The surface this nanobody covers on Hamiltosporidium guanylate kinase spans helices, a strand and nearby loops, mixing hydrophobic side chains with charged ones. All structures here are computed, and every rise or fall in binding is a prediction that no experiment has checked.

Target sequence: MYVVISGPSGSGKSSVIKLLMANNTNIKFSISYTTRQKRCEEKENIDYHFVSKETFLEMVKQKRFVEYTLYNDNYYGTPFCEEHENEIIIFDLDRNGVKSLMNSGVKCLFIYIHCDVENLKERLYKRLGNSISQENLNDIEKRISRIEKDLEVFRKEDYDLVVENSDLYQTYKTVEEFILNK

Starting nanobody: QVQLVESGGGLAKPGGSLRLSCVATGTISDGSRRGWYRQAPGKDRELVAEISTFGRTNYADSVKGRFTISRDDAKNAVYLQMSDLKSEDTAVYYCNIIEFTYPGSRFRREDYWGQGTRVTVSS

Numbering runs sequentially along each chain and follows no antibody scheme. Replaced residues belong to the binder, and the residues they touch belong to the target. Each round modifies the baseline, the best design so far.

Problem 1. The binder's Arg106, in CDR3, forms salt bridges with target Glu42 and Asp47 and hydrogen bonds with Tyr48 and the Asp47 backbone. What does methionine in place of Arg106 do?

Solution. Predicted affinity decreases sharply, and the variant has no reliable pose. Methionine is long but uncharged, so it probably cannot satisfy this acidic loop.

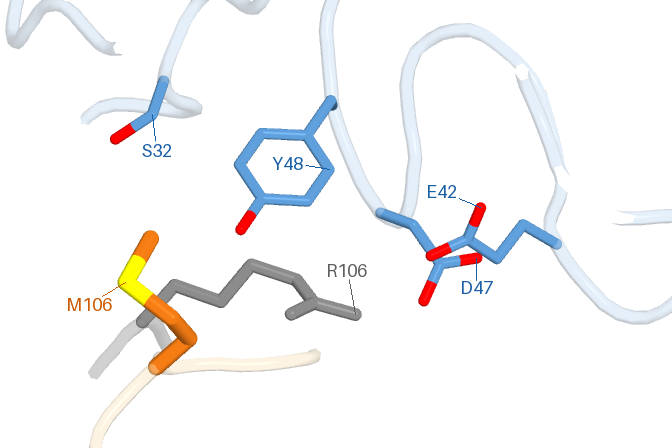
Methionine in place of Arg106, overlaid on the baseline pose near target Glu42, Asp47 and Tyr48, with the old side chain gray, the new one orange and target residues blue. In every panel, a dashed line is a polar contact in that particular model; the discussion ignores those that don't recur across predictions.

Problem 2. Arg108 lies against target Ile46 and forms a salt bridge with Asp47. How does asparagine in place of Arg108 fare?

Solution. There is a large decrease in predicted affinity, with the placement left uncertain. Asparagine likely lacks both the reach and the charge to pair with Asp47.

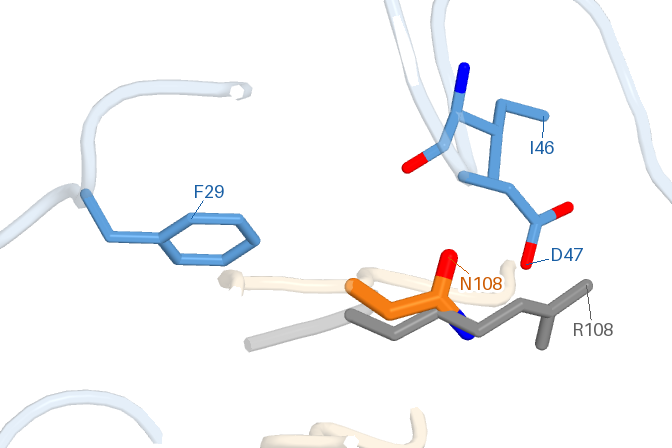
Asparagine in place of Arg108, overlaid on the baseline pose near target Ile46 and Asp47.

Problem 3. Gly31 and Ser32 in CDR1 only graze target Ala22, while Arg109 rests on Phe29. What follows from isoleucine in place of Gly31, threonine in place of Ser32 and glutamine in place of Arg109?

Solution. Predicted affinity decreases greatly, and no dependable complex emerges. The blame cannot be divided among the three.

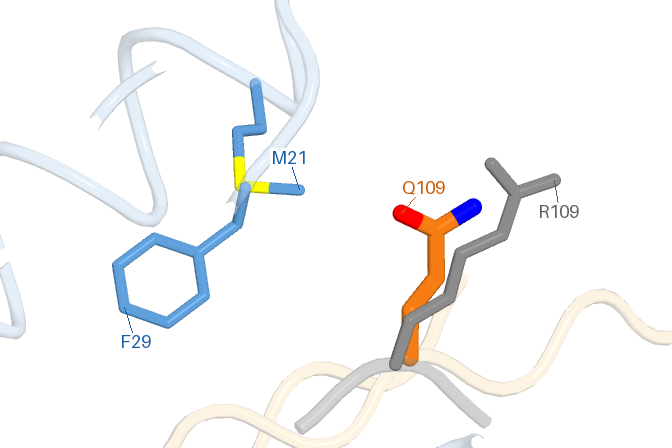
Glutamine in place of Arg109, with target Met21 and Phe29.

Problem 4. In CDR3, Thr101 brushes target Lys18 and Pro103 has no lasting contact. What about serine in place of Thr101 with tyrosine in place of Pro103?

Solution. The pair brings a steep decrease in predicted affinity and an uncertain pose. Such sparse original contacts do not explain the loss.

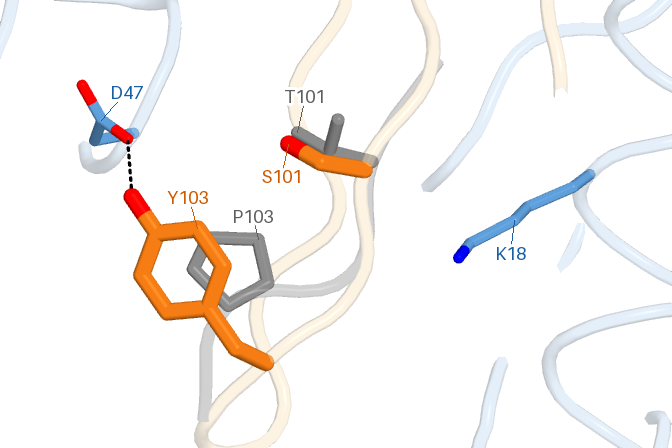
Serine in place of Thr101 and tyrosine in place of Pro103, with target Lys18 and Asp47.

Problem 5. What does tyrosine in place of Pro103, a residue with no steady partner, do alone?

Solution. Predicted affinity again decreases sharply, without a trustworthy pose. Proline restricts the backbone, so it may help shape this version of CDR3.

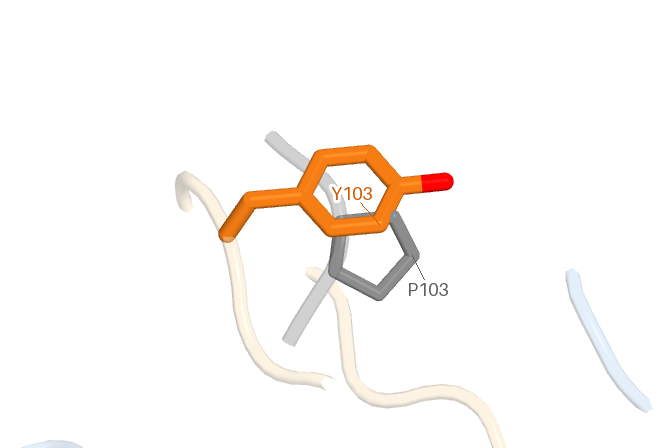
Tyrosine in place of Pro103, with no target residue near enough to draw.

Problem 6. Tyr102 touches target Ser14 and hydrogen-bonds to Asp92, Pro103 has no partner, and Phe107 contacts Ser14, Ile17, Met21, Phe29 and Asp92. What happens with threonine in place of Tyr102, tyrosine in place of Pro103 and proline in place of Phe107?

Solution. Predicted affinity increases, and all three enter the baseline. Thr102 keeps Ser14, Tyr103 meets Glu41 and Glu42, and Pro107 retains the hydrophobic Ile17, Met21 and Phe29. The binder's Arg108 gains a hydrogen bond to the Glu41 backbone, while its Arg106 loses the Asp47 salt bridge. Since Tyr103 alone is harmful, the loop probably rearranges as a unit, and no single replacement earns the credit.

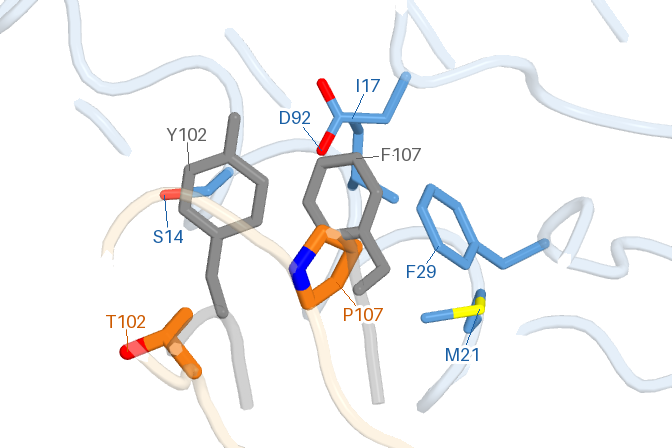
Threonine in place of Tyr102 and proline in place of Phe107, with target Ser14, Ile17, Met21, Phe29 and Asp92.

Problem 7. Arg33 hydrogen-bonds to the target's Met21 backbone and touches Ala22 and Thr25. In CDR2, Thr53 skims Ala22 and Asn23, while Arg56 bonds to Asn23 and Asn24 and pairs with Glu176. How do asparagine in place of Arg33, serine in place of Thr53 and tyrosine in place of Arg56 fare?

Solution. A large decrease in predicted affinity results, with no convincing placement. Losing the Glu176 salt bridge is a plausible cause, though not an isolated one.

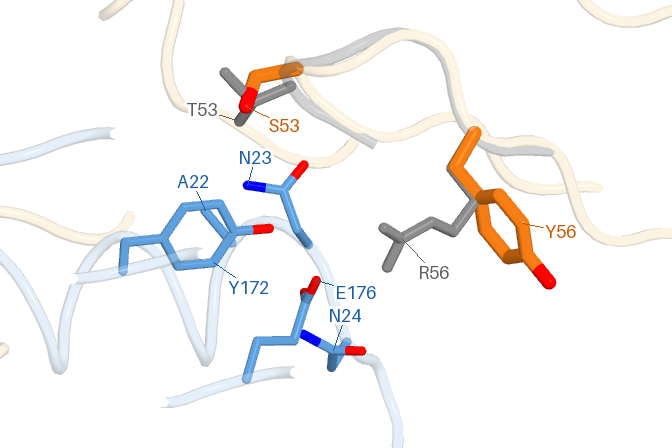
Tyrosine in place of Arg56 and serine in place of Thr53, overlaid on the baseline pose near target Ala22, Asn23, Asn24 and Glu176.

Problem 8. Arg106 now simply rests against target Tyr48. What is the effect of phenylalanine in place of Arg106?

Solution. Predicted affinity decreases steeply, and the pose is unresolved. Like methionine, phenylalanine removes a positive charge beside an acidic loop, which may matter even without a steady salt bridge.

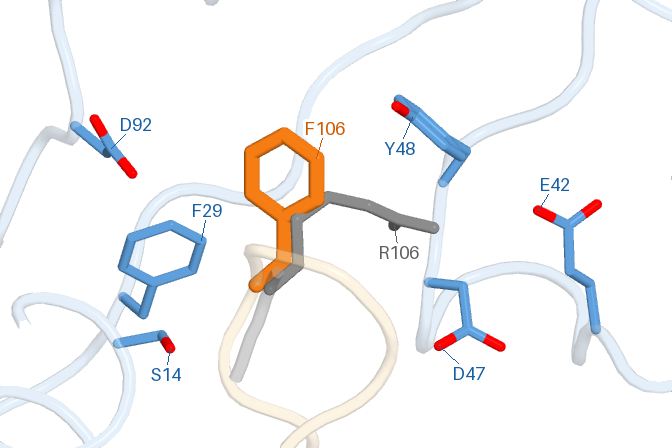
Phenylalanine in place of Arg106, with target Glu42, Asp47 and Tyr48.

Problem 9. Phe54 in CDR2 lies against target Leu19, Asn23, Tyr169 and Tyr172, and its backbone bonds to Asn23. What does glutamate in place of Phe54 do?

Solution. Predicted affinity increases, so Glu54 joins the baseline. It keeps Asn23, hydrogen-bonds to Tyr169 and forms a salt bridge with Lys173. That lysine sits near the binder's Arg56, so the acid may also ease repulsion between them. These gains apparently outweigh the lost packing on Leu19 and Tyr172.

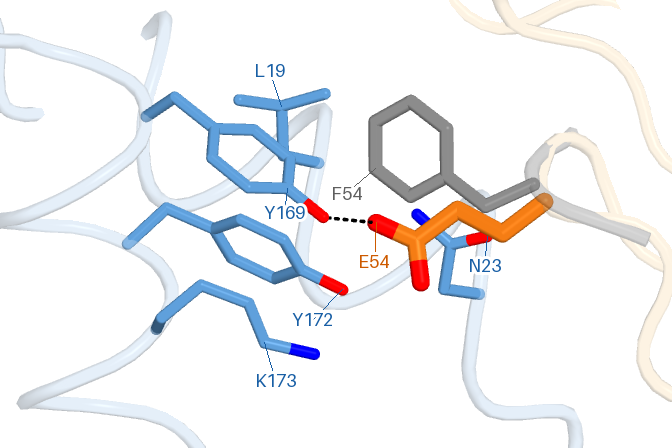
Glutamate in place of Phe54, with target Leu19, Asn23, Tyr169, Tyr172 and Lys173.

Problem 10. Pro107 sits on target Ile17, Met21 and Phe29. What comes of tryptophan in place of Pro107?

Solution. Predicted affinity decreases greatly. Tryptophan keeps those partners and adds Ser14, and the binder's Arg106 regains its Asp47 salt bridge. However, its Tyr103 loses Glu41 and Glu42, and its Arg108 loses Ile46. The bulkier, less constrained residue seems to displace the rest of the loop.

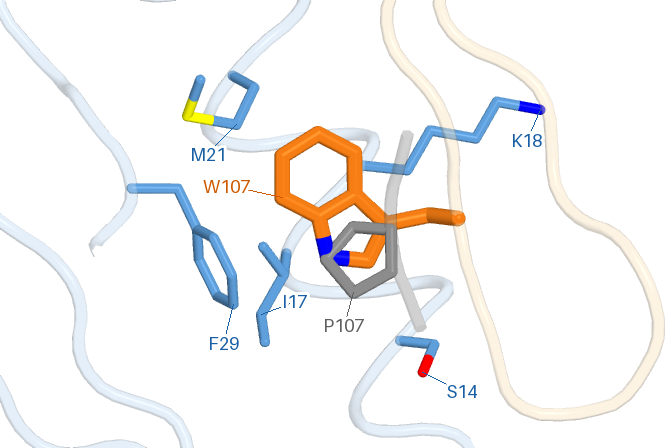
Tryptophan in place of Pro107, with target Ser14, Ile17, Met21 and Phe29.

Problem 11. Thr53 makes a backbone-to-backbone hydrogen bond with target Ala22. How does leucine in place of Thr53 compare?

Solution. The result is an increase in predicted affinity, and Leu53 is carried forward. The bond survives, leucine nestles against Ala22, and its backbone also bonds to Asn23. Hydrophobic cover for the small alanine likely helps.

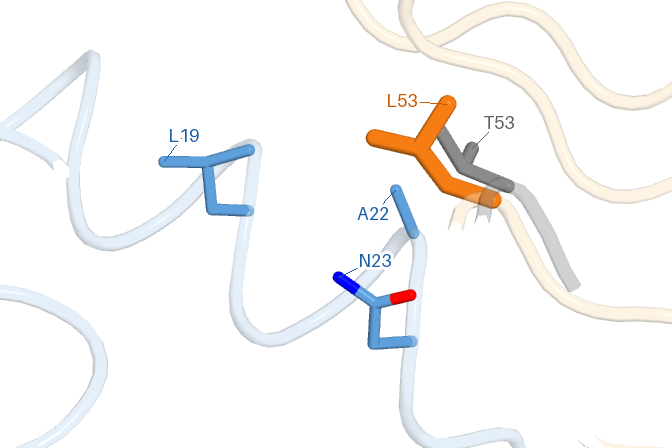
Leucine in place of Thr53, with target Leu19, Ala22 and Asn23.

Problem 12. Neither Gly31 in CDR1 nor Ile98 in CDR3 touches the target consistently. What happens with isoleucine in place of Gly31 and valine in place of Ile98?

Solution. Predicted affinity increases, and the baseline takes both. Ile31 leans on target Lys18, the binder's Thr102 gains a hydrogen bond to that lysine, and Val98 remains out of contact. Lysine offers a greasy stem and a polar tip, and engaging both may explain the gain, although neither replacement is tested alone.

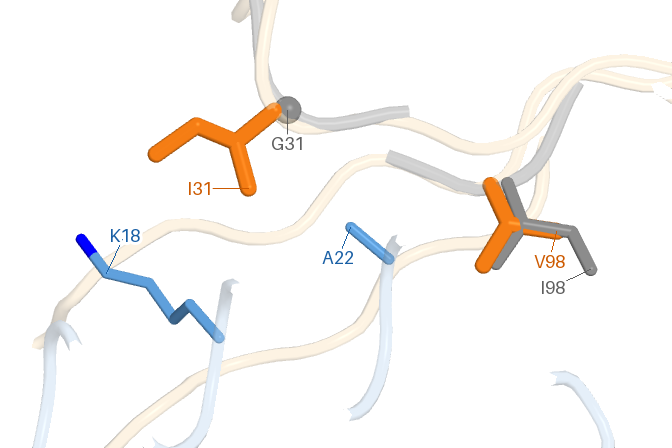
Isoleucine in place of Gly31 and valine in place of Ile98, with target Lys18 and Ala22.

Problem 13. Phe100 in CDR3 covers Lys18, Met21 and Ala22 on a target helix. What does methionine in place of Phe100 do?

Solution. Predicted affinity decreases sharply. Met100 reaches only Met21, and despite some new contacts nearby, Ile31's packing on target Lys18 and Thr102's hydrogen bond to it both vanish. A broad, rigid ring probably organizes this patch better than a flexible chain.

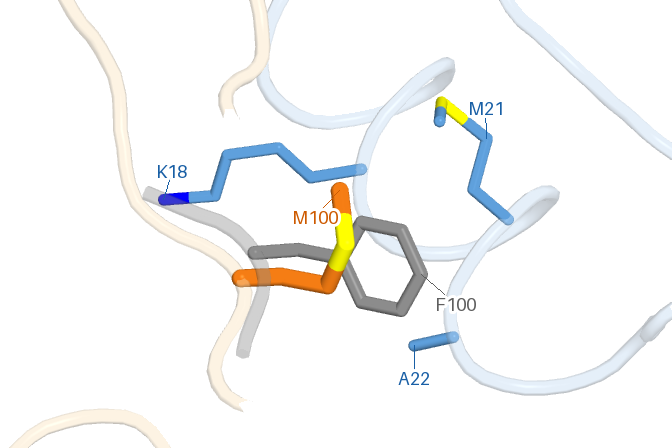
Methionine in place of Phe100, with target Lys18, Met21 and Ala22.

Problem 14. Against the same three helix residues, how does glutamine in place of Phe100 fare?

Solution. Here too the decrease in predicted affinity is large, and no reliable pose is found. Glutamine also lacks the ring, and its polar amide likely suits this nonpolar spot poorly.

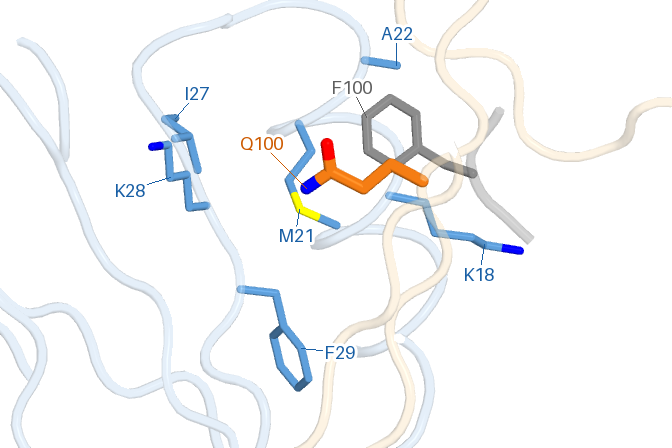
Glutamine in place of Phe100, overlaid on the baseline pose near target Lys18, Met21 and Ala22.

Problem 15. Ile31 touches target Lys18, Leu53 holds Ala22 and Asn23, and Tyr103 engages Glu41 and Glu42. What follows from proline in place of Ile31, isoleucine in place of Leu53 and glycine in place of Tyr103?

Solution. Predicted affinity decreases greatly. Pro31 spreads over Lys18, Leu19 and Ala22, but Ile53 loses its backbone bonds, Gly103 has no steady contact, and the binder's Arg108 releases Glu41. The losses probably outweigh the gain, though their shares are unknown.

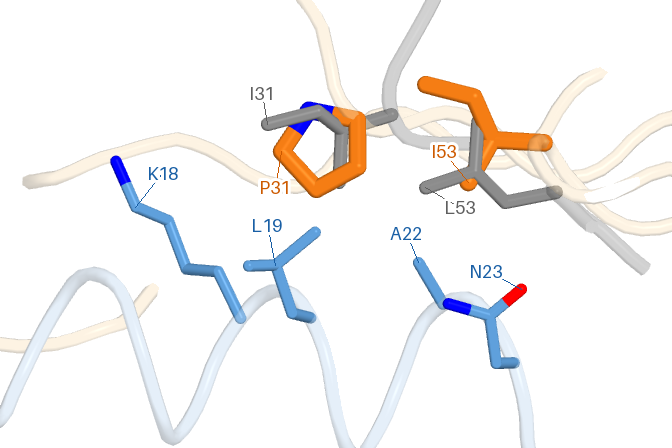
Proline in place of Ile31 and isoleucine in place of Leu53, with target Lys18, Leu19, Ala22 and Asn23.

Problem 16. Arg108 bonds to the target's Glu41 backbone, lies on Ile46 and pairs with Asp47. What about proline in place of Arg108?

Solution. Predicted affinity shows a steep decrease, and the placement is doubtful. Proline, like asparagine, is short and neutral, again suggesting a need for reach and charge.

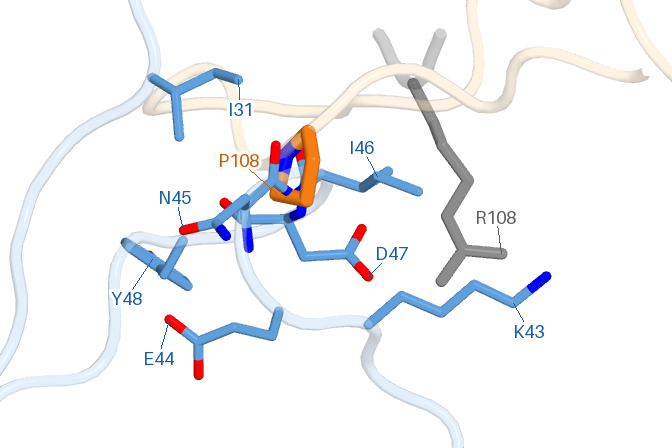
Proline in place of Arg108, overlaid on the baseline pose near target Lys43, Ile46 and Asp47.

Problem 17. Arg33 in CDR1 bonds to the target's Met21 backbone and touches Ala22 and Thr25. What does valine in place of Arg33 do?

Solution. Predicted affinity is essentially unchanged, and the baseline keeps arginine. Valine preserves the packing but loses the hydrogen bond, while the binder's Glu50 gains one to target Thr25, perhaps compensating.

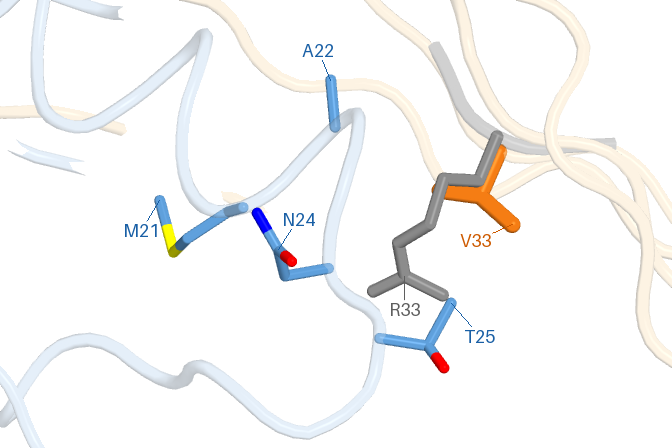
Valine in place of Arg33, with target Met21, Ala22 and Thr25.

Problem 18. Pro107 rests on target Ile17 and Phe29, and Arg108 engages Glu41, Ile46 and Asp47. How do aspartate in place of Pro107 and tyrosine in place of Arg108 fare?

Solution. Predicted affinity decreases sharply, with no credible pose. Either a charge against hydrophobic residues or the loss of the Asp47 salt bridge could be responsible.

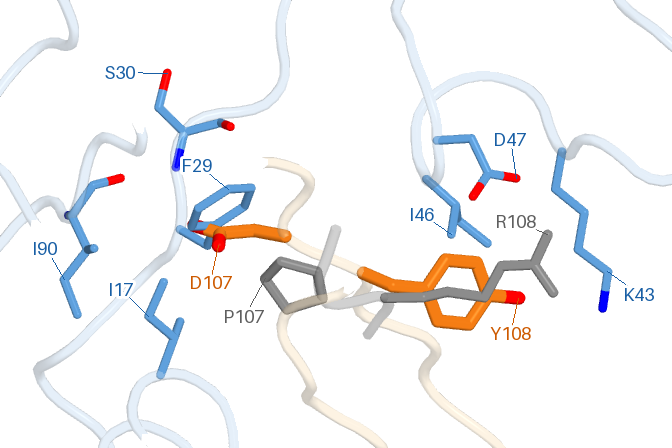
Aspartate in place of Pro107 and tyrosine in place of Arg108, overlaid on the baseline pose near target Ile17, Phe29, Ile46 and Asp47.

The best design overall is the baseline from round 12, carrying Ile31, Leu53, Glu54, Val98, Thr102, Tyr103 and Pro107. Its predicted affinity is far above that of the starting nanobody, and its interface is modelled with confidence.

Final nanobody: QVQLVESGGGLAKPGGSLRLSCVATGTISDISRRGWYRQAPGKDRELVAEISLEGRTNYADSVKGRFTISRDDAKNAVYLQMSDLKSEDTAVYYCNIVEFTTYGSRPRREDYWGQGTRVTVSS

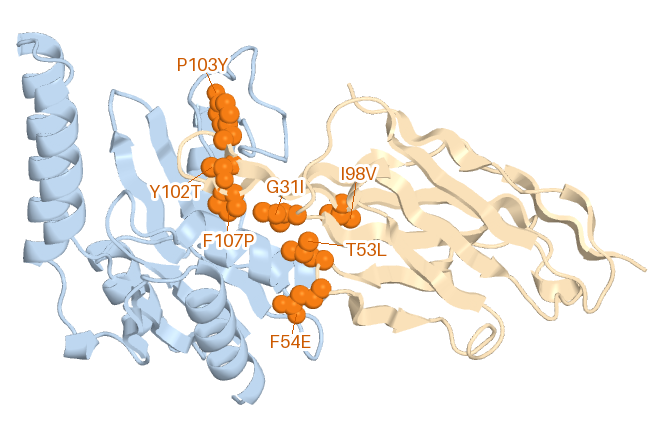
The whole final complex, with the target pale blue, the binder pale orange and side chains that differ from the start as orange spheres.

Along the target helix bearing Lys18, Met21 and Ala22, the predictions favor hydrophobic cover from the binder: an aromatic ring at 100, leucine at 53 and, less certainly, isoleucine at 31. Position 33 accepts valine as well as arginine. Beside target Tyr169 and Lys173 they favor an acid at 54, while Arg56 pairs with target Glu176, though its contribution is never isolated.

At the target's acidic loop, from Glu41 to Tyr48, they favor arginine at binder positions 106 and 108. Thr102, Tyr103 and Pro107 are best treated as a set, with the compact proline resting on target Ile17 and Phe29. The changes to avoid, by these predictions, are neutralizing either of those two arginines, exchanging the ring at 100 for a flexible chain, putting tryptophan at 107 in the reshaped loop, and introducing Tyr103 without its companions.